Nanobody substitutions against a bacterial Dabb family protein

The nanobody covers a patch of a bacterial Dabb family protein made of an exposed strand, the loop leading into it, and parts of two helices. The complexes described here are computer models, and every binding outcome is predicted from them rather than measured.

Target sequence: MFTHVVLFWLKPGTPESARLALESDCTNLLGQIPGLKLISVGRPAMTPRDVVDNSYDIGLCTAFESSEGHDVYQKHPLHLDFISRNKAHWDRVRVVDFK

Starting nanobody: EVQLLESGGGLVQPGGSLRLSCAASGFTFSDHFMSWVRQAPGKGPEWVSGISADGSRTYYADSVQGRFTISRDNSKNTLYLQMNSLRAEDTAVYYCARPERYRDGGYTIVFGEPSRGQGTLVTVSS

The two are predicted to dock like this:
Amino acid sequence: MFTHVVLFWLKPGTPESARLALESDCTNLLGQIPGLKLISVGRPAMTPRDVVDNSYDIGLCTAFESSEGHDVYQKHPLHLDFISRNKAHWDRVRVVDFK
Amino acid sequence: EVQLLESGGGLVQPGGSLRLSCAASGFTFSDHFMSWVRQAPGKGPEWVSGISADGSRTYYADSVQGRFTISRDNSKNTLYLQMNSLRAEDTAVYYCARPERYRDGGYTIVFGEPSRGQGTLVTVSS
């Protein structure tokens, strides 16, 4: 199992409609890419522990059978469209991959 | 029961054209993103093209971009693939596919094996 986690920080002033569109595009575009085992998207859960990082705006978790599935995902036309539709709003992106 | 039935395959010369159809039943076709996948002899499956549920967005693998056109008619529950400028490397069995998806509250999706039909053979040979 290869797990790919992305945290998005959005530019100041990004409207709620753009936040909702980013979430929707995760399930409706990224979620159509073959080879995914799981996709989950959401906002900080605001768990009240000091070690929890609640500073991001939107979190995305994807899972694949192997790193090969993740490589296909990164190059996929649906992934490219996701980027082109949403990238203008991104201030910072942090990625964590583990297996 | 989900059923997908591909048709329109055949033998064609290089540079020729074919139109594939996929008849869908057993689910609400207009709610689903649909794809074409092909499998050449001795190779693994290759994703070819995809189309959004309402048909407004289309996607293509680099290998077919500009030659193939995906479309759908939601009133007829039918998916299409127009294949132009066919090449020998397009020889494969073509399947229409619907991803199997299992939701646990609307924000998390777990995936099973895609639904697909028996396929239709396209042979490009001189």

At the start, the binder's CDR3 runs along the target strand, with Y107, I109 and F111 making backbone hydrogen bonds to target V41, I39 and K37, respectively. Binder F33 in CDR1, W47 in the framework, and R57 and Y59 in CDR2 cover the helices and nearby loops. Each mutant is built on the running best, initially this sequence, and all substitutions are in the binder.

The binder with F33Y and T108L should bind far less avidly than the start. F33 normally rests on target Q32 and L78, while T108 touches target L38 and hydrogen bonds to S40. Leucine cannot make that side-chain bond, which may matter, but the mutant has no reliable modeled position to check.

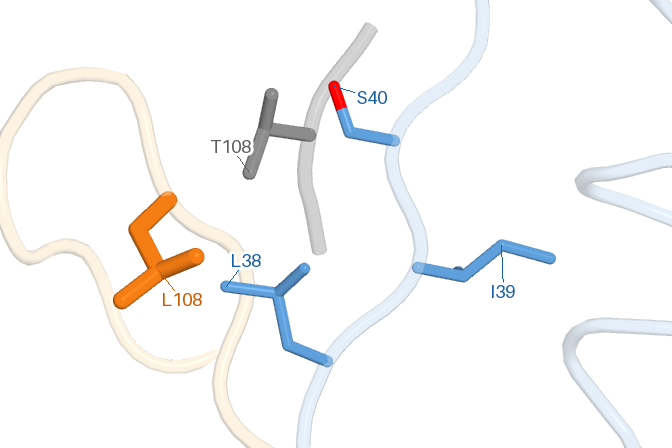
T108L is overlaid on the earlier pose, with the old side chain gray, the new one orange, and target L38, I39 and S40 blue. Only one of the repeated predictions is pictured each time, with dashes for its possible hydrogen bonds; the text goes by what most predictions agree on, which may be fewer bonds.

Introducing Y59T, P99S and F111E is predicted to lower binding sharply. Y59 lies against target P77, L78 and D81, P99 in CDR3 grazes Q32, and F111 covers G31 and L36 through I39. No dependable complex emerges, plausibly because two aromatic rings disappear together.

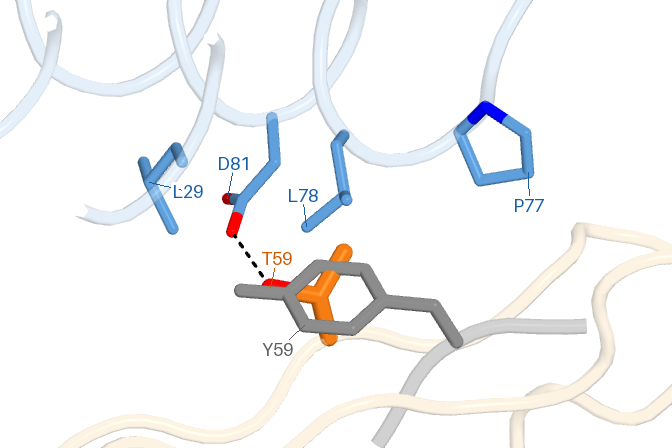
Y59T is shown with target P77, L78 and D81.

Predicted binding after Y107Q, T108Y and F111P is weaker. The hydrogen bonds to target V41, S40 and K37 all vanish, and P111 holds no lasting contact. Proline lacks a backbone NH and suits strand pairing poorly, though any of the three could contribute.

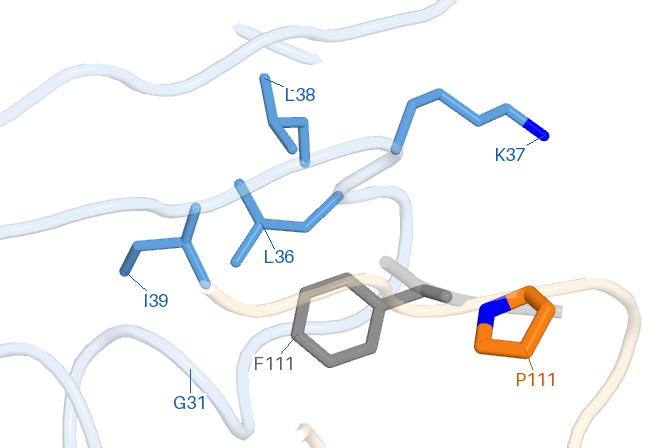
F111P is shown with target G31 and L36 through I39.

The binder with P99R, Y107D and I109E should bind more avidly, and it becomes the running best. Where proline only grazed target Q32, R99 leans on it and hydrogen bonds to the backbone of G31, I33 and L36. D107 loses the bond to target V41, and E109 keeps its backbone bond to I39 but gives up packing on T27 and I39. A cation reaching backbone carbonyls may outweigh those losses, but its effect is not isolated.

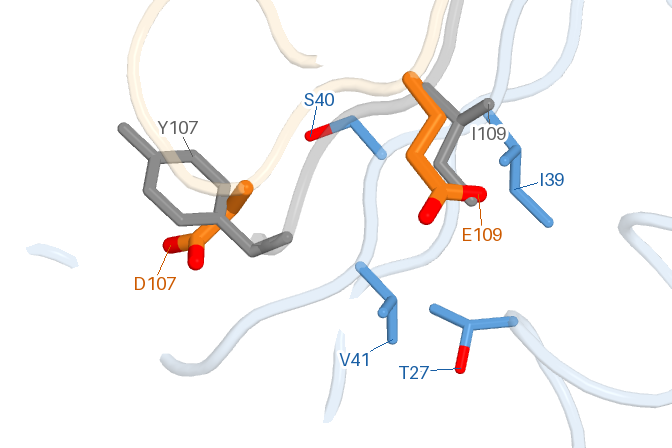
I109E and Y107D are shown with target T27, I39, S40 and V41.

Introducing F33Y, Y59F and D107N is expected to lower binding. Y33 keeps the same partners, N107 gains hydrogen bonds to target V41, and binder V110 now touches target L38. F59 still packs but lacks the hydroxyl that bonded to target D81, making that loss a reasonable suspect.

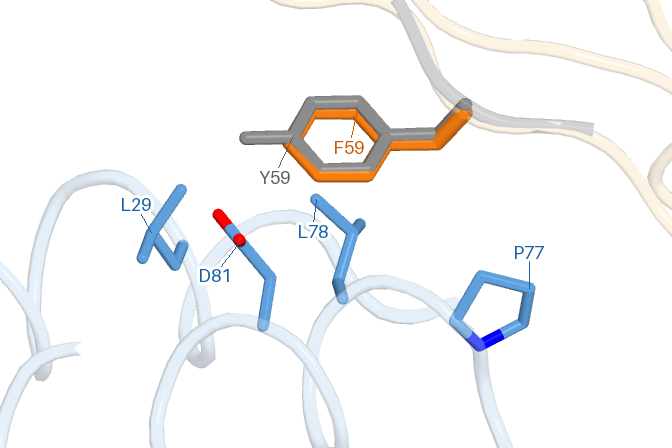
Y59F is shown with target P77, L78 and D81.

Predicted binding after R99T and F111Q is about the same, so the running best stands. T99 trades arginine's bonds to the target backbone for one to Q32. Q111 packs less widely than phenylalanine, but keeps the pairing with target K37 and bonds to the backbone of I33, G35 and L36. Glutamine may be taking over the job of holding this loop.

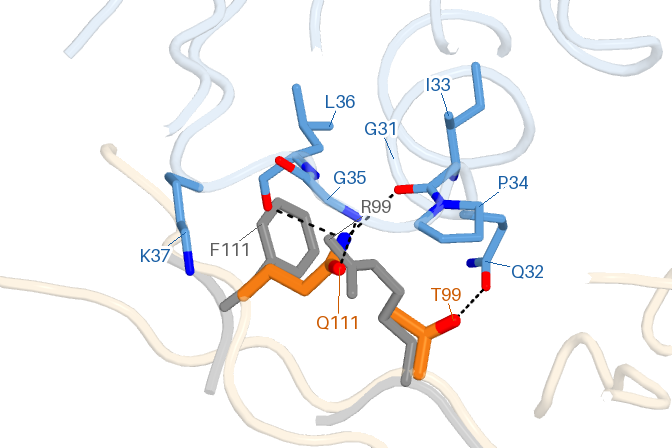
F111Q and R99T are shown with target G31 through K37.

The binder with R57N and R99Y should bind much less avidly. It gives up the arginine that forms a salt bridge to target D81 and the one that grips the loop backbone. Either loss could matter, and the model cannot place this mutant with confidence.

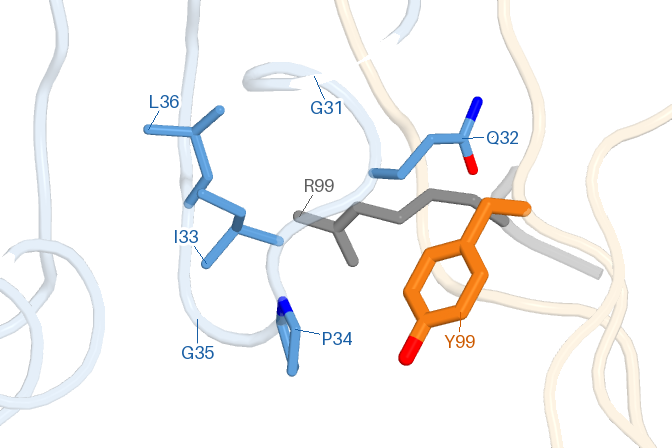
R99Y is overlaid on the earlier pose beside target G31 through L36.

Introducing R99K and D107S is predicted to raise binding, and both join E109 in the running best. K99 retains the contact with target Q32 and the bonds to G31 and I33, though not L36. S107 hydrogen bonds to target S40, which aspartate only brushed, so a small hydroxyl may suit this spot. In this model, binder R57 no longer bridges to target D81.

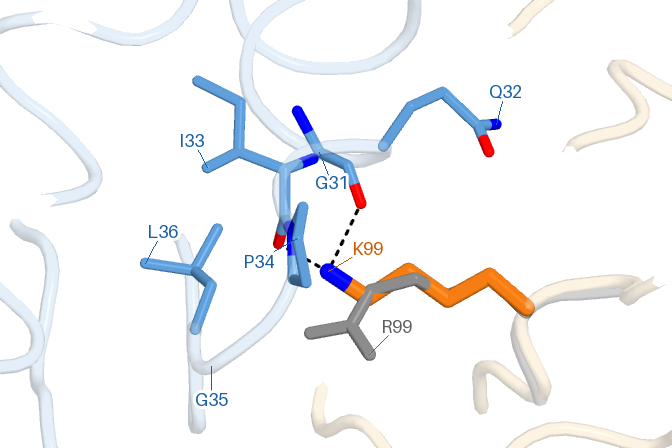
R99K is shown with target G31 through L36.

Computed binding after Y59I and F111D is far weaker, with no well-defined complex. Isoleucine cannot reproduce tyrosine's bond to target D81, and aspartate would put a negative charge near the target's loop carbonyls, where phenylalanine packed. Both look unfavorable.

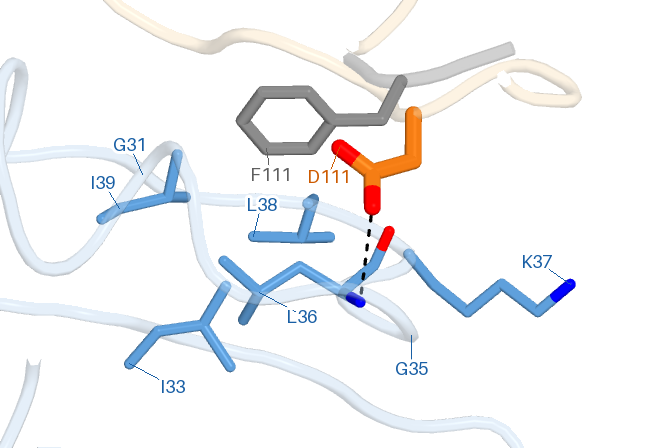
F111D is shown with target G31, I33 and G35 through I39.

The binder with R57E, K99N and F111L should bind far less avidly. R57 sits near the like-charged target R85, so reversing its charge looks attractive in isolation. However, asparagine has less reach toward the target loop than lysine, and leucine offers less surface than phenylalanine. The geometry is too uncertain to separate these effects.

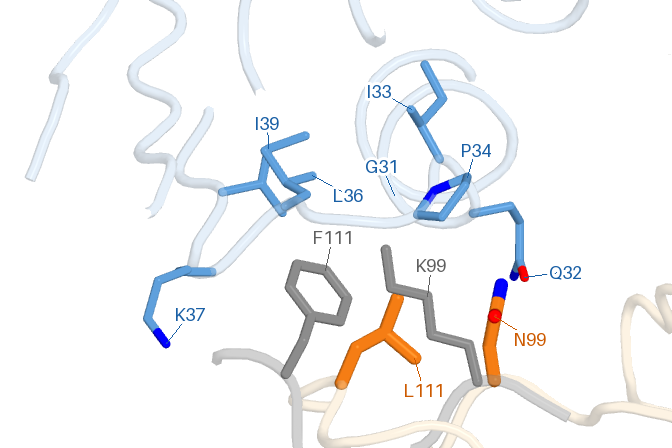
F111L and K99N are overlaid on the earlier pose near target G31, I33, L36 and K37.

Introducing Y59I and K99S is expected to lower binding greatly. The side chains that bonded to target D81 and to the G31 and I33 backbone are both gone, and no convincing arrangement replaces them. Keeping binder F111 is apparently not enough.

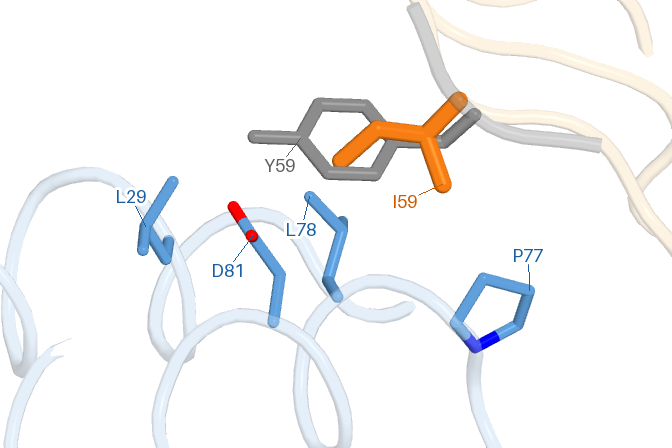
Y59I is shown with target P77, L78 and D81.

Predicted binding after K99R and T108I is weaker. R99 still reaches the target backbone, at G31 and L36 instead of G31 and I33. I108 keeps touching target L38 but loses the packing and hydrogen bond with S40. That suggests a role for threonine's hydroxyl, although arginine may share the blame.

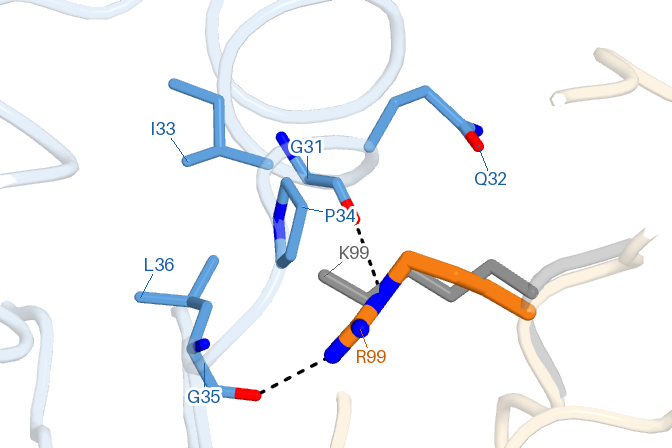
K99R is shown with target G31 through L36.

The binder with Y59F, K99E and T108I should bind much less avidly. The hydroxyls that bonded to target D81 and S40 are removed, and a carboxylate cannot donate hydrogen bonds to the loop carbonyls as lysine does. With no trustworthy pose, this explanation rests on the old contacts.

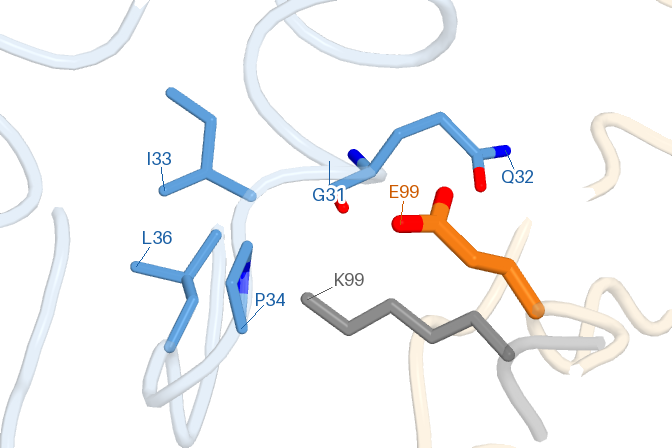
K99E is overlaid on the earlier pose near target G31, Q32 and I33.

Introducing F33V, R57H and E109G is predicted to lower binding steeply and leaves the docking unresolved. Valine may fall short of target Q32 and L78, and glycine may loosen the backbone paired with target I39. What histidine does near target R85 is unclear.

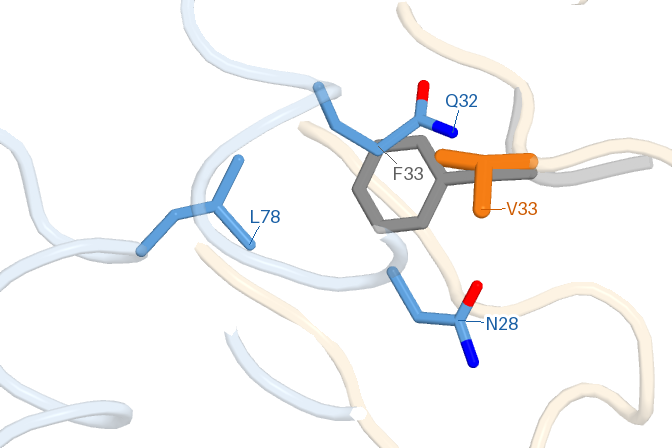
F33V is overlaid on the earlier pose near target N28, Q32 and L78.

Computed binding after R57P, T108Y and F111G is far weaker, again without a credible complex. Proline could distort CDR2, tyrosine may crowd threonine's place against target L38 and S40, and glycine leaves nothing to fill the space of the F111 ring.

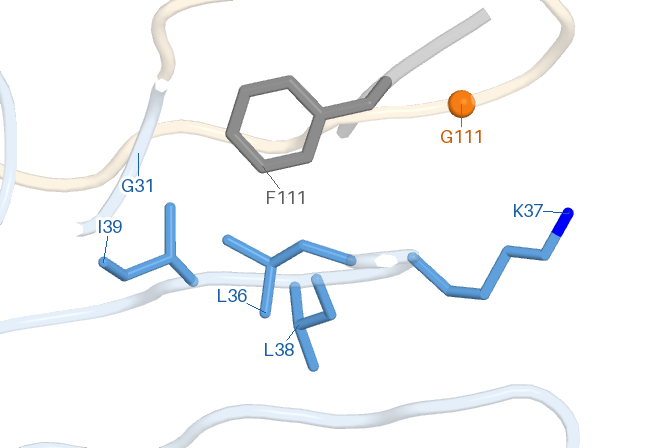
F111G is shown with target G31 and L36 through I39.

The binder with F33V, S107D and F111K should bind far less avidly. It sheds the rings that lie on target Q32 and L78 and along L36 through I39, plus the serine bonded to S40. Lost packing is a plausible cause, but the new contacts cannot be read reliably.

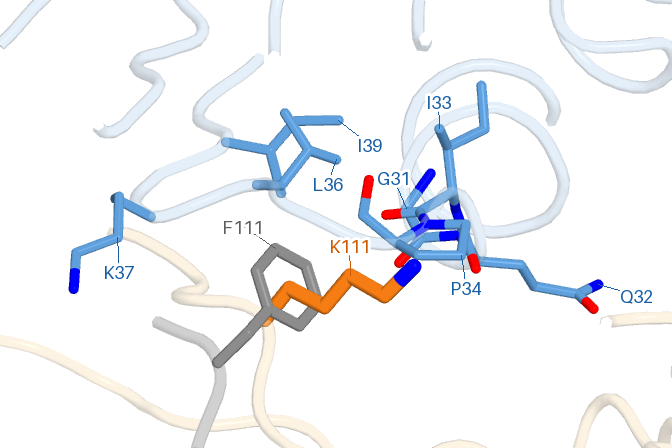
F111K is shown with target G31, L36, K37 and I39.

The overall best carries P99K, Y107S and I109E. It is predicted to bind far better than the start, with moderate confidence in its modeled interface.

Its sequence: EVQLLESGGGLVQPGGSLRLSCAASGFTFSDHFMSWVRQAPGKGPEWVSGISADGSRTYYADSVQGRFTISRDNSKNTLYLQMNSLRAEDTAVYYCARKERYRDGGSTEVFGEPSRGQGTLVTVSS

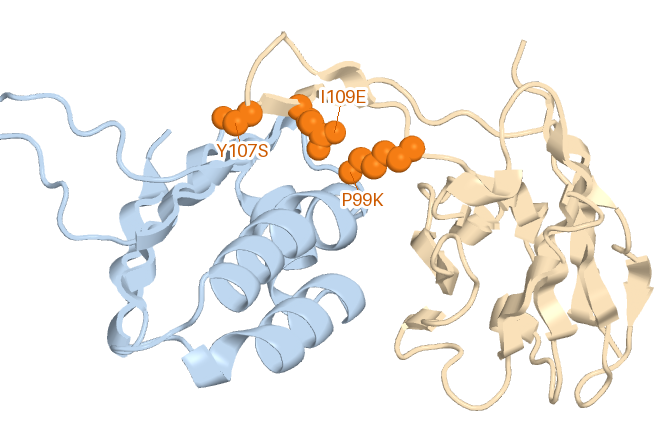
The whole complex shows the target in pale blue and the binder in pale orange, with the P99K, Y107S and I109E side chains as orange spheres.

For this target, the predictions favor a CDR3 that pairs with the exposed strand through binder positions 109 and 111, with small hydroxyl side chains at 107 and 108 facing target S40. They also favor a long, positive hydrogen bond donor at binder 99 for the backbone around target G31 and I33. Phenylalanine suits binder 111, although glutamine is tolerated alongside T99.

Over the helices, the favored binder keeps aromatic F33 against target Q32 and L78, and Y59 with its hydroxyl on target D81. It also retains W47 and R101, which make contacts but are never varied, and R57, whose own contribution is unclear. The predictions disfavor combinations that shrink binder 33, remove tyrosine from 59, put an acid at 99, enlarge 108, or place a charge, proline or glycine at 111. Every mutant changes several residues, so each single-position preference remains an inference.